# Fitting a helical minibinder to PhzB 2

A loop phenylalanine near the C terminus, with leucines close by, marks a hydrophobic patch on our target, phenazine biosynthesis protein PhzB 2 from Oscillospiraceae. The binder is an 83-residue helical miniprotein. All structures and binding changes here are computed by a model that scores predicted interfaces; none is measured.

Target sequence: MDFEIKYYDPADDALRQKNMQAVIGYMTAAGEDRLNRWKLFVDGPDSTLSLGFAGQKEPVVNRGIGNIRTTNESYVRDFPDWSFKNLVLRLTGDPNIIFVEADGAGTSLKAGTEERASTQHSEHSLHRFILEDGKIKHYTEFMNPINELLKLGFKMPY

Starting binder: SITRREAIDFLDRFLAAGDADAFDPDELEEYFQAAFSILIAGQEDDDLDEEDAELLAAIKEKLQQAFDQNPDLILEIFFGLFQ

The two are predicted to dock like this:
Amino acid sequence: MDFEIKYYDPADDALRQKNMQAVIGYMTAAGEDRLNRWKLFVDGPDSTLSLGFAGQKEPVVNRGIGNIRTTNESYVRDFPDWSFKNLVLRLTGDPNIIFVEADGAGTSLKAGTEERASTQHSEHSLHRFILEDGKIKHYTEFMNPINELLKLGFKMPY
Amino acid sequence: SITRREAIDFLDRFLAAGDADAFDPDELEEYFQAAFSILIAGQEDDDLDEEDAELLAAIKEKLQQAFDQNPDLILEIFFGLFQ
């Protein structure tokens, strides 16, 4: 039987608070500060920004601070007004692991049409942060865009 | 910018070909994302007249057919709108 149980330990409170500040900074960044989210990551080749449910066989993983920065910049350009709201931080017994539940909403500029894409989508998402001394080592967003297809009235062909 | 009629014309060409590999991958991504974006924008448009509603219905029907034929391709392209 291989499983790990981590119980809350008050000795970790200072580290937990330091890690929480990075998570809060990431999730609540607005306007110009969204371009600075990559600075919240551990500077190095092993940090990751990932999509856990990408609709493909494998998760999407952006590895290394340079790739994280480039991906973050593309998100701001493609989704200029994206924001997270209804945030709930879920602390764990491990001070280096924090989950956030959130509703994301915004407009996409990826459309190549005469009509601007205009979305008021409320997608409930789960965000997993694995931290290292107040910096994000591994971030994964879990969201399911299938609900947007169903809202448009599509039928799944499976 | 891709118009509603251009999106329909592309979808007709795609469905008639019956072979996604006959198309440039960048063209597939551009036109399918445009078609989905047109539907999303139309869902929120209170001023849609009957002719425009018929074009959106045609796009939706043709996208459904493309989805039925190539589900993994269309899901991958659609997810790109949210990344």

That phenylalanine is the target's Phe154, covered at the outset by binder Phe36 and Leu39 from helix 2 and Lys60, Leu63 and Gln64 from helix 3. Helix 4 lies along target Pro145 to Leu149. Each round mutates the binder and compares the result with the incumbent, the best design so far.

## Round 1: p.Phe78Tyr

With p.Phe78Tyr in helix 4, the design is predicted to bind far better. Phe78 rests against target Pro145, Glu148 and Leu149. Tyrosine keeps the latter two contacts, reaches Ile146 and hydrogen-bonds to the backbone of Pro145 and Glu148. Its hydroxyl probably finds main-chain partners while the ring preserves the packing. This becomes the incumbent.

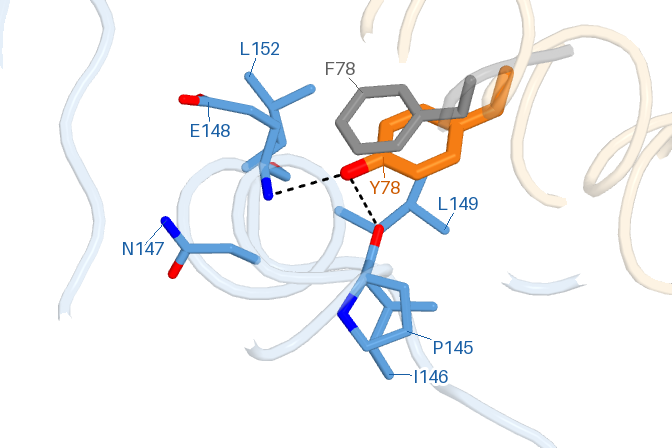
The p.Phe78Tyr site, with the old side chain gray, the new one orange, and target residues including Pro145, Glu148 and Leu149 blue. The close-ups each come from a single predicted structure, whose polar contacts are dashed; only those that persist from model to model count as bonds in the text.

## Round 2: p.Ile38His + p.Glu44Gln

The helix 2 pair p.Ile38His + p.Glu44Gln is superior by the score. His38 meets target Thr113, where isoleucine had no steady partner. Gln44 gives up glutamate's salt bridge to target Arg116 but retains the packing on Thr119 and Gln120 and the hydrogen bond to Gln120's backbone. The charge appears dispensable, though neither mutation can claim the gain alone. Both carry forward.

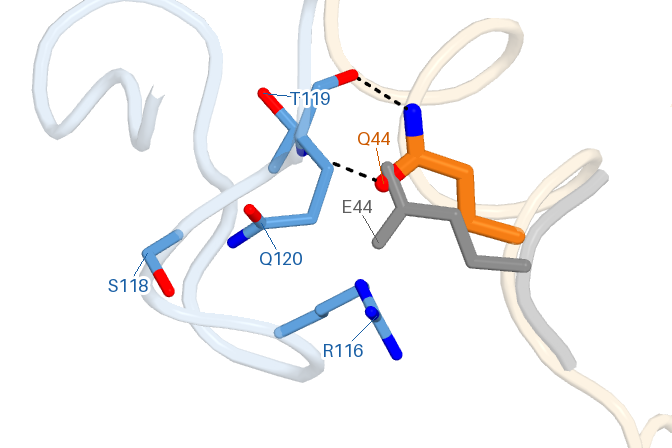
Binder p.Glu44Gln beside target Arg116, Thr119 and Gln120.

## Round 3: p.Phe36Trp + p.Phe79Asn

Combining p.Phe36Trp + p.Phe79Asn gives a design predicted to bind worse. Trp36 adds target Leu152 to phenylalanine's partners, Leu149 and Phe154. In helix 4, Phe79 covers target Ala54, Gly55, Gln56 and Pro145, a surface the small, polar asparagine only skims. That lost cover is a plausible cause, but tryptophan may contribute. The incumbent stays.

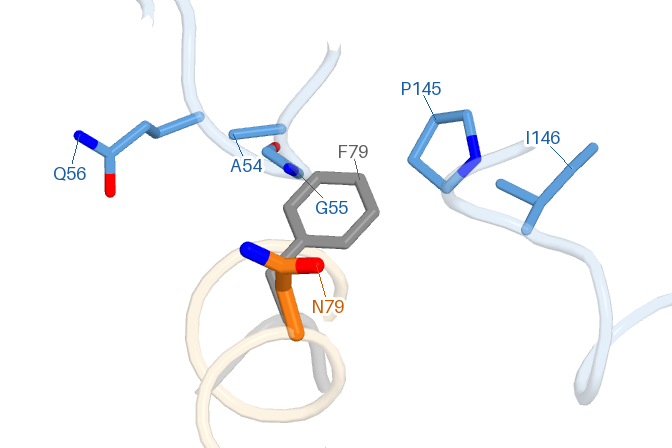
Binder p.Phe79Asn with target Ala54, Gly55, Gln56 and Pro145.

## Round 4: p.Ile40Met

In helix 2, p.Ile40Met leaves predicted binding essentially unchanged. Both side chains touch target His121 and Leu152, and methionine trades Thr119 for Glu148. It looks like an even exchange between hydrophobic residues, and Ile40 remains.

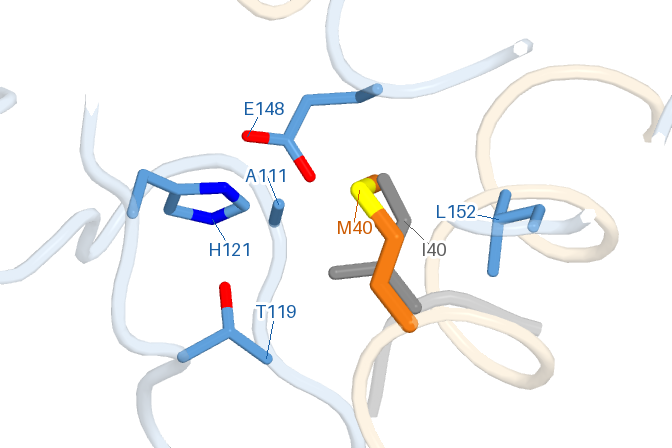
Binder p.Ile40Met among target Thr119, His121, Glu148 and Leu152.

## Round 5: p.Gln44Arg + p.Gln83Ala

The variant p.Gln44Arg + p.Gln83Ala is far inferior by the score. Arg44 still touches target Gln120 but loses the backbone hydrogen bond and Thr119, and its charge may sit poorly near Arg116. At the binder's C terminus, alanine abandons glutamine's contact with target Leu51 and just brushes Lys110. Either could be costly, and neither is kept.

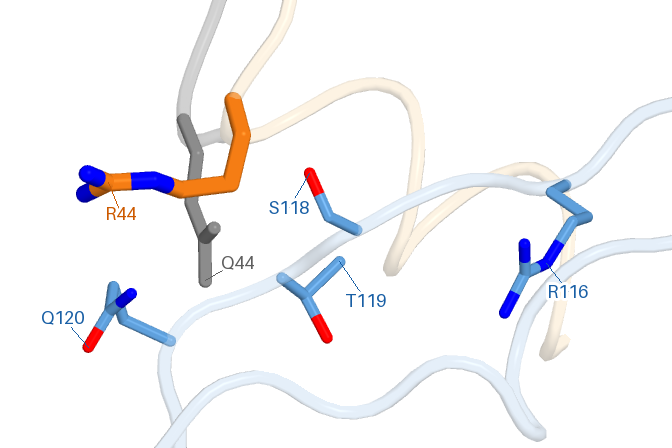
Binder p.Gln44Arg near target Arg116, Thr119 and Gln120.

## Round 6: p.Lys60Val

Helix 3's p.Lys60Val is predicted to bind far worse. Lys60 lies against target Gly153 and Phe154 and hydrogen-bonds to the backbone of Leu152, at the end of a target helix. The variant has no reliable placement; presumably the short valine supplies neither the reach nor the donor. Lysine stays.

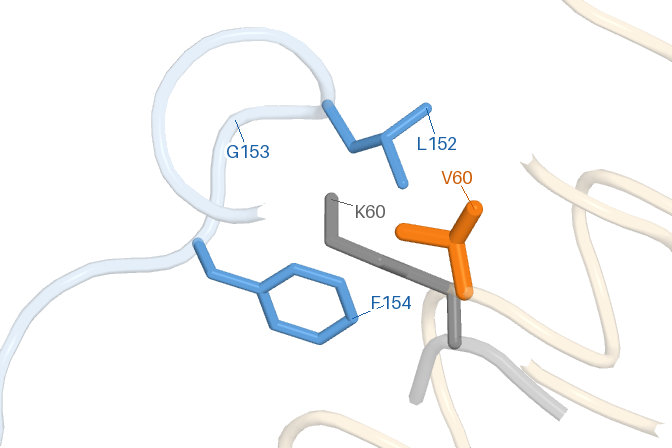
Binder p.Lys60Val by target Leu152, Gly153 and Phe154.

## Round 7: p.Ile40Tyr + p.Ala41Glu

Together, p.Ile40Tyr + p.Ala41Glu prove far inferior by the score. In the incumbent, Ile40 sits among target Thr119, His121 and Leu152, and neighboring Ala41 touches Arg116. The model cannot dock the variant convincingly, despite the possible attraction between glutamate and arginine. Crowding by either larger residue is conceivable, and both are dropped.

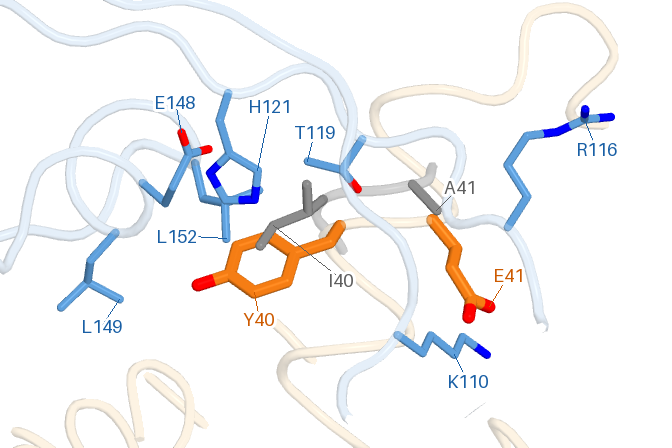
Binder p.Ile40Tyr + p.Ala41Glu with target Arg116, Thr119, His121 and Leu152.

## Round 8: p.Gln43His + p.Tyr78Asn

With p.Gln43His + p.Tyr78Asn, the binder is predicted to bind far worse. Gln43, in helix 2, hydrogen-bonds to target Lys151's backbone and leans on Leu152. Tyr78 bonds to the main chain of Pro145, Glu148 and Leu149, which asparagine may be too short to match. The variant's placement is uncertain, and the incumbent holds.

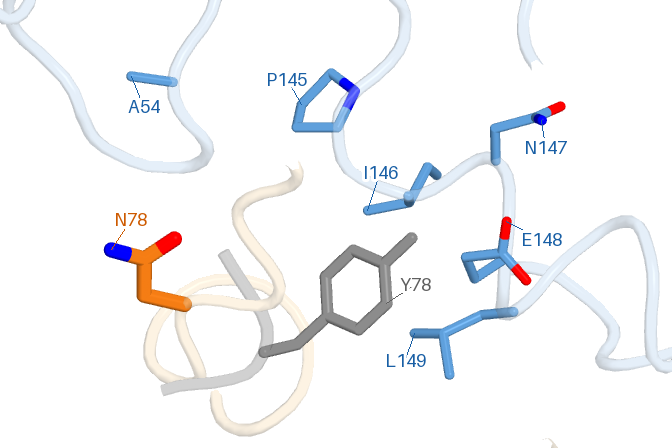
Binder p.Tyr78Asn against target Pro145, Ile146, Glu148 and Leu149.

## Round 9: p.Phe36Leu + p.Gln43His

For p.Phe36Leu + p.Gln43His, the score is about level. Leu36 loses target Phe154 and only grazes Leu149, while His43 keeps Leu152 without the Lys151 hydrogen bond. The contacts do not explain why this costs so little, but tolerance of histidine points to Asn78 as the likelier problem in round 8. Neither mutation is adopted.

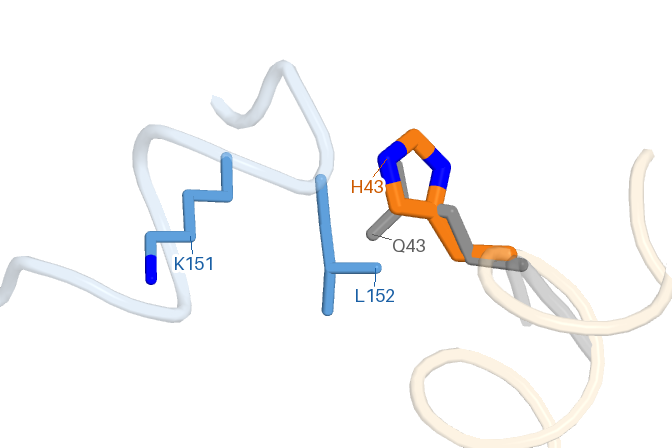
Binder p.Gln43His next to target Lys151 and Leu152.

## Round 10: p.Phe36Tyr + p.Leu75Arg

The pair p.Phe36Tyr + p.Leu75Arg is predicted to bind far worse. Phe36 contacts target Leu149 and Phe154, while Leu75, in helix 4, sits loosely near Gln56, Ile146, Leu149 and Met156. No dependable complex emerges. A hydroxyl or a charge could each be unwelcome in these largely nonpolar surroundings, so the incumbent continues.

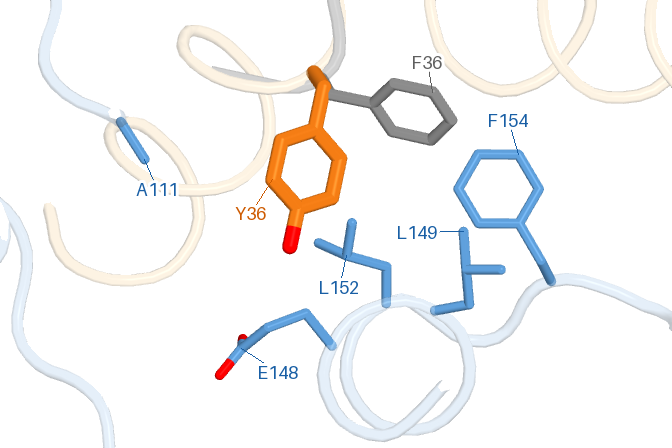
Binder p.Phe36Tyr, overlaid on the incumbent's pose, near target Leu149 and Phe154.

## Round 11: p.Tyr78Phe

The reversion p.Tyr78Phe comes out far inferior by the score. It removes only the hydroxyl, the likely link to the backbone of target Pro145, Glu148 and Leu149. The model can no longer place the binder reliably, although the starting design did dock with Phe78. The direction agrees with round 1, and tyrosine stays.

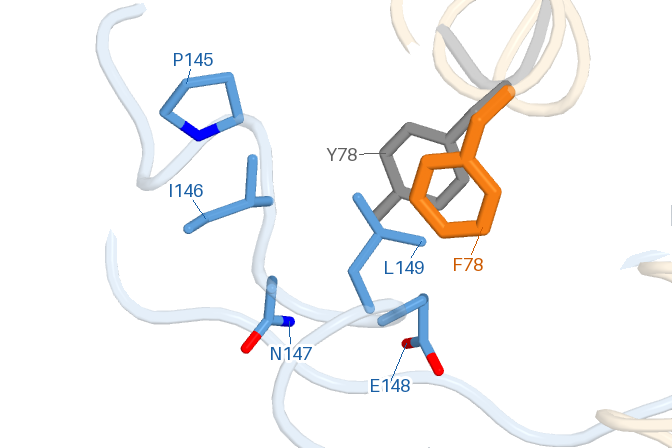
Binder p.Tyr78Phe, superimposed on the incumbent's pose, with target Pro145, Glu148 and Leu149.

## Round 12: p.Ile40Met + p.Leu75Phe

With p.Ile40Met + p.Leu75Phe, the design is predicted to bind better. Met40 again trades target Thr119 for Glu148. Where leucine sat loosely, Phe75 presses against Ala54, Gly55, Pro145 and Ile146. Binder Phe79 exchanges Gly55 for Leu51 and Met143, and Tyr78 loses Ile146 and its Pro145 hydrogen bond. Since methionine alone was neutral, the larger ring probably drives the gain by filling spare room. Both mutations enter the incumbent.

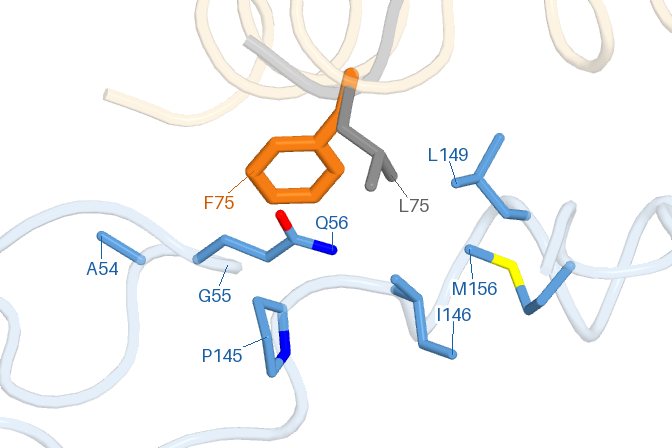
Binder p.Leu75Phe among target Ala54, Gly55, Pro145 and Ile146.

## Round 13: p.Gln44Thr + p.Phe75Leu

By the score, p.Gln44Thr + p.Phe75Leu is far inferior. Thr44 loses the hydrogen bond to target Gln120, making only glancing contact with it and Ser118. Leu75 leaves phenylalanine's patch and merely skims Leu149, Met156 and Tyr158, while binder Phe79 lets go of Leu51 and Met143. Both shorter side chains may contribute, and neither is retained.

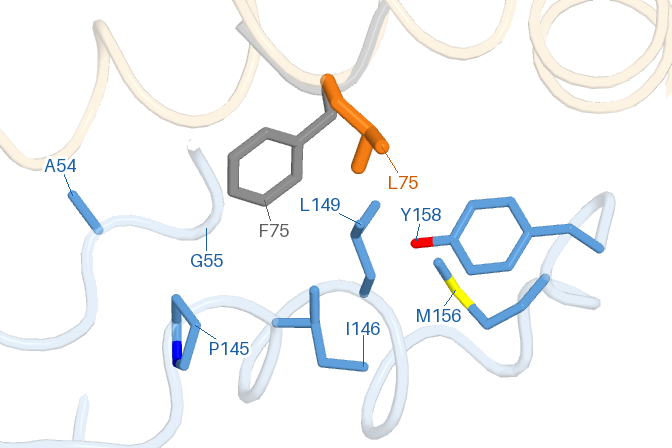
Binder p.Phe75Leu with target Ala54, Pro145, Ile146, Leu149 and Met156.

## Round 14: p.Glu76Gln

In helix 4, p.Glu76Gln is predicted to bind far worse. Glu76 only grazes target Lys57, yet the variant has no trustworthy placement. Electrostatic attraction may matter, but so slight a contact does not explain the size of the drop. Glutamate remains.

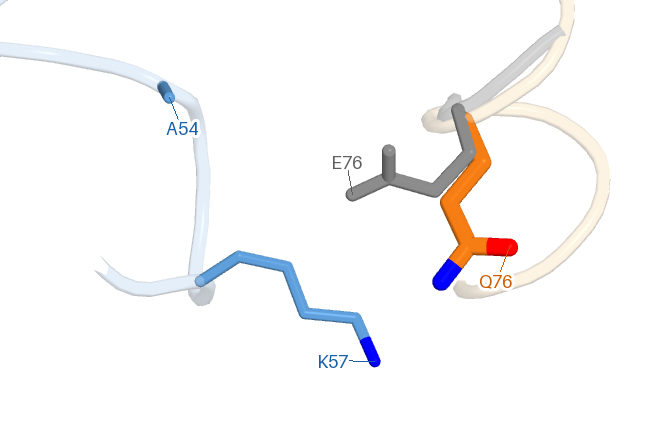
Binder p.Glu76Gln, laid over the incumbent's pose, near target Ala54 and Lys57.

## Round 15: p.Met40Lys

Introducing p.Met40Lys makes the design far inferior by the score. Met40 nestles against target His121, Glu148 and Leu152, whereas the lysine variant cannot be positioned with confidence. Burying a charge here probably costs more than Glu148 can repay. Methionine is kept.

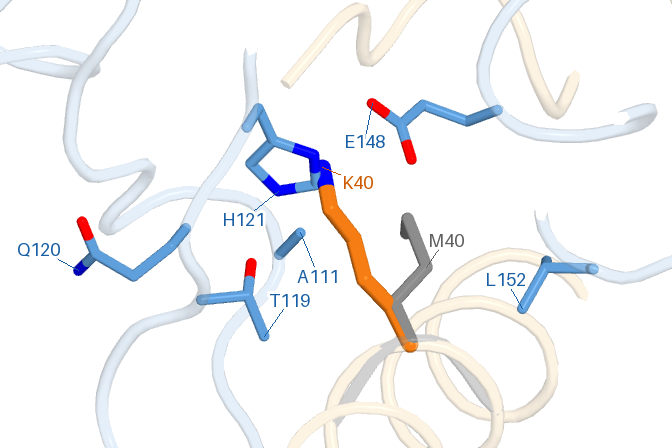
Binder p.Met40Lys, overlaid on the incumbent's pose, among target His121, Glu148 and Leu152.

## Round 16: p.Gln43Gly + p.Gln44Asp

The variant p.Gln43Gly + p.Gln44Asp is predicted to bind far worse. These glutamines hydrogen-bond to the backbone of target Lys151 and Gln120, respectively, and without them no credible complex forms. Glycine may destabilize helix 2, and aspartate may fall short of Gln120. The incumbent stands.

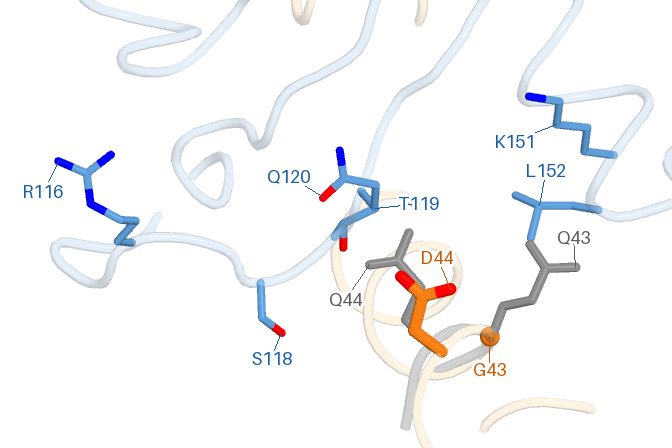
Binder p.Gln43Gly + p.Gln44Asp with target Thr119, Gln120, Lys151 and Leu152.

## The resulting design

The overall best comes from round 12 and carries p.Ile38His + p.Ile40Met + p.Glu44Gln + p.Leu75Phe + p.Phe78Tyr. It has a confidently modelled interface and is predicted to bind far better than the start.

Final binder: SITRREAIDFLDRFLAAGDADAFDPDELEEYFQAAFSHLMAGQQDDDLDEEDAELLAAIKEKLQQAFDQNPDLIFEIYFGLFQ

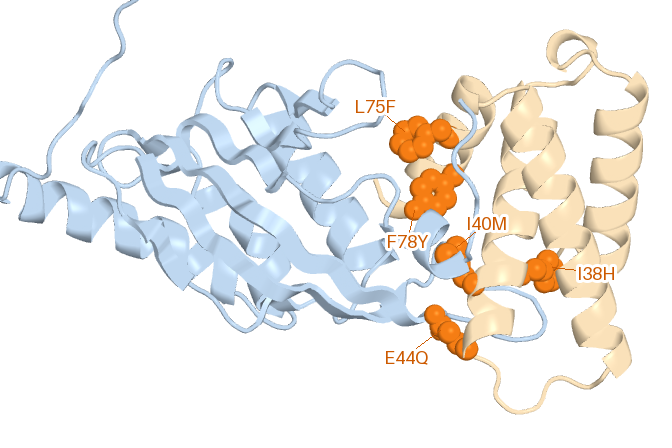
The whole final complex, with the target pale blue, the binder pale orange, and side chains that differ from the start as orange spheres.

## What this target wants

The predictions favor hydrophobic cover combined with hydrogen bonds to the target's main chain. The clearest preferences are binder Tyr78, bonding to the backbone of target Glu148 and Leu149, and Lys60, reaching that of Leu152 and Gly153. Phenylalanines at binder positions 75 and 79 suit the surface around target Ala54 and Pro145, and position 40 takes methionine or isoleucine. Binder Gln44 reaches target Gln120's backbone, and His38, adopted alongside it, meets Thr113. Binder Phe36, Leu39, Leu63 and Gln64 cover target Phe154, although Leu36 is tolerated together with His43.

The predictions argue against removing Tyr78's hydroxyl, putting valine at 60 or lysine at 40, and neutralizing Glu76. Tyrosine at 36 or 40, arginine at 44 or 75, and shorter side chains at 44, 75 or 79 also look unfavorable, but that evidence comes only from paired mutations.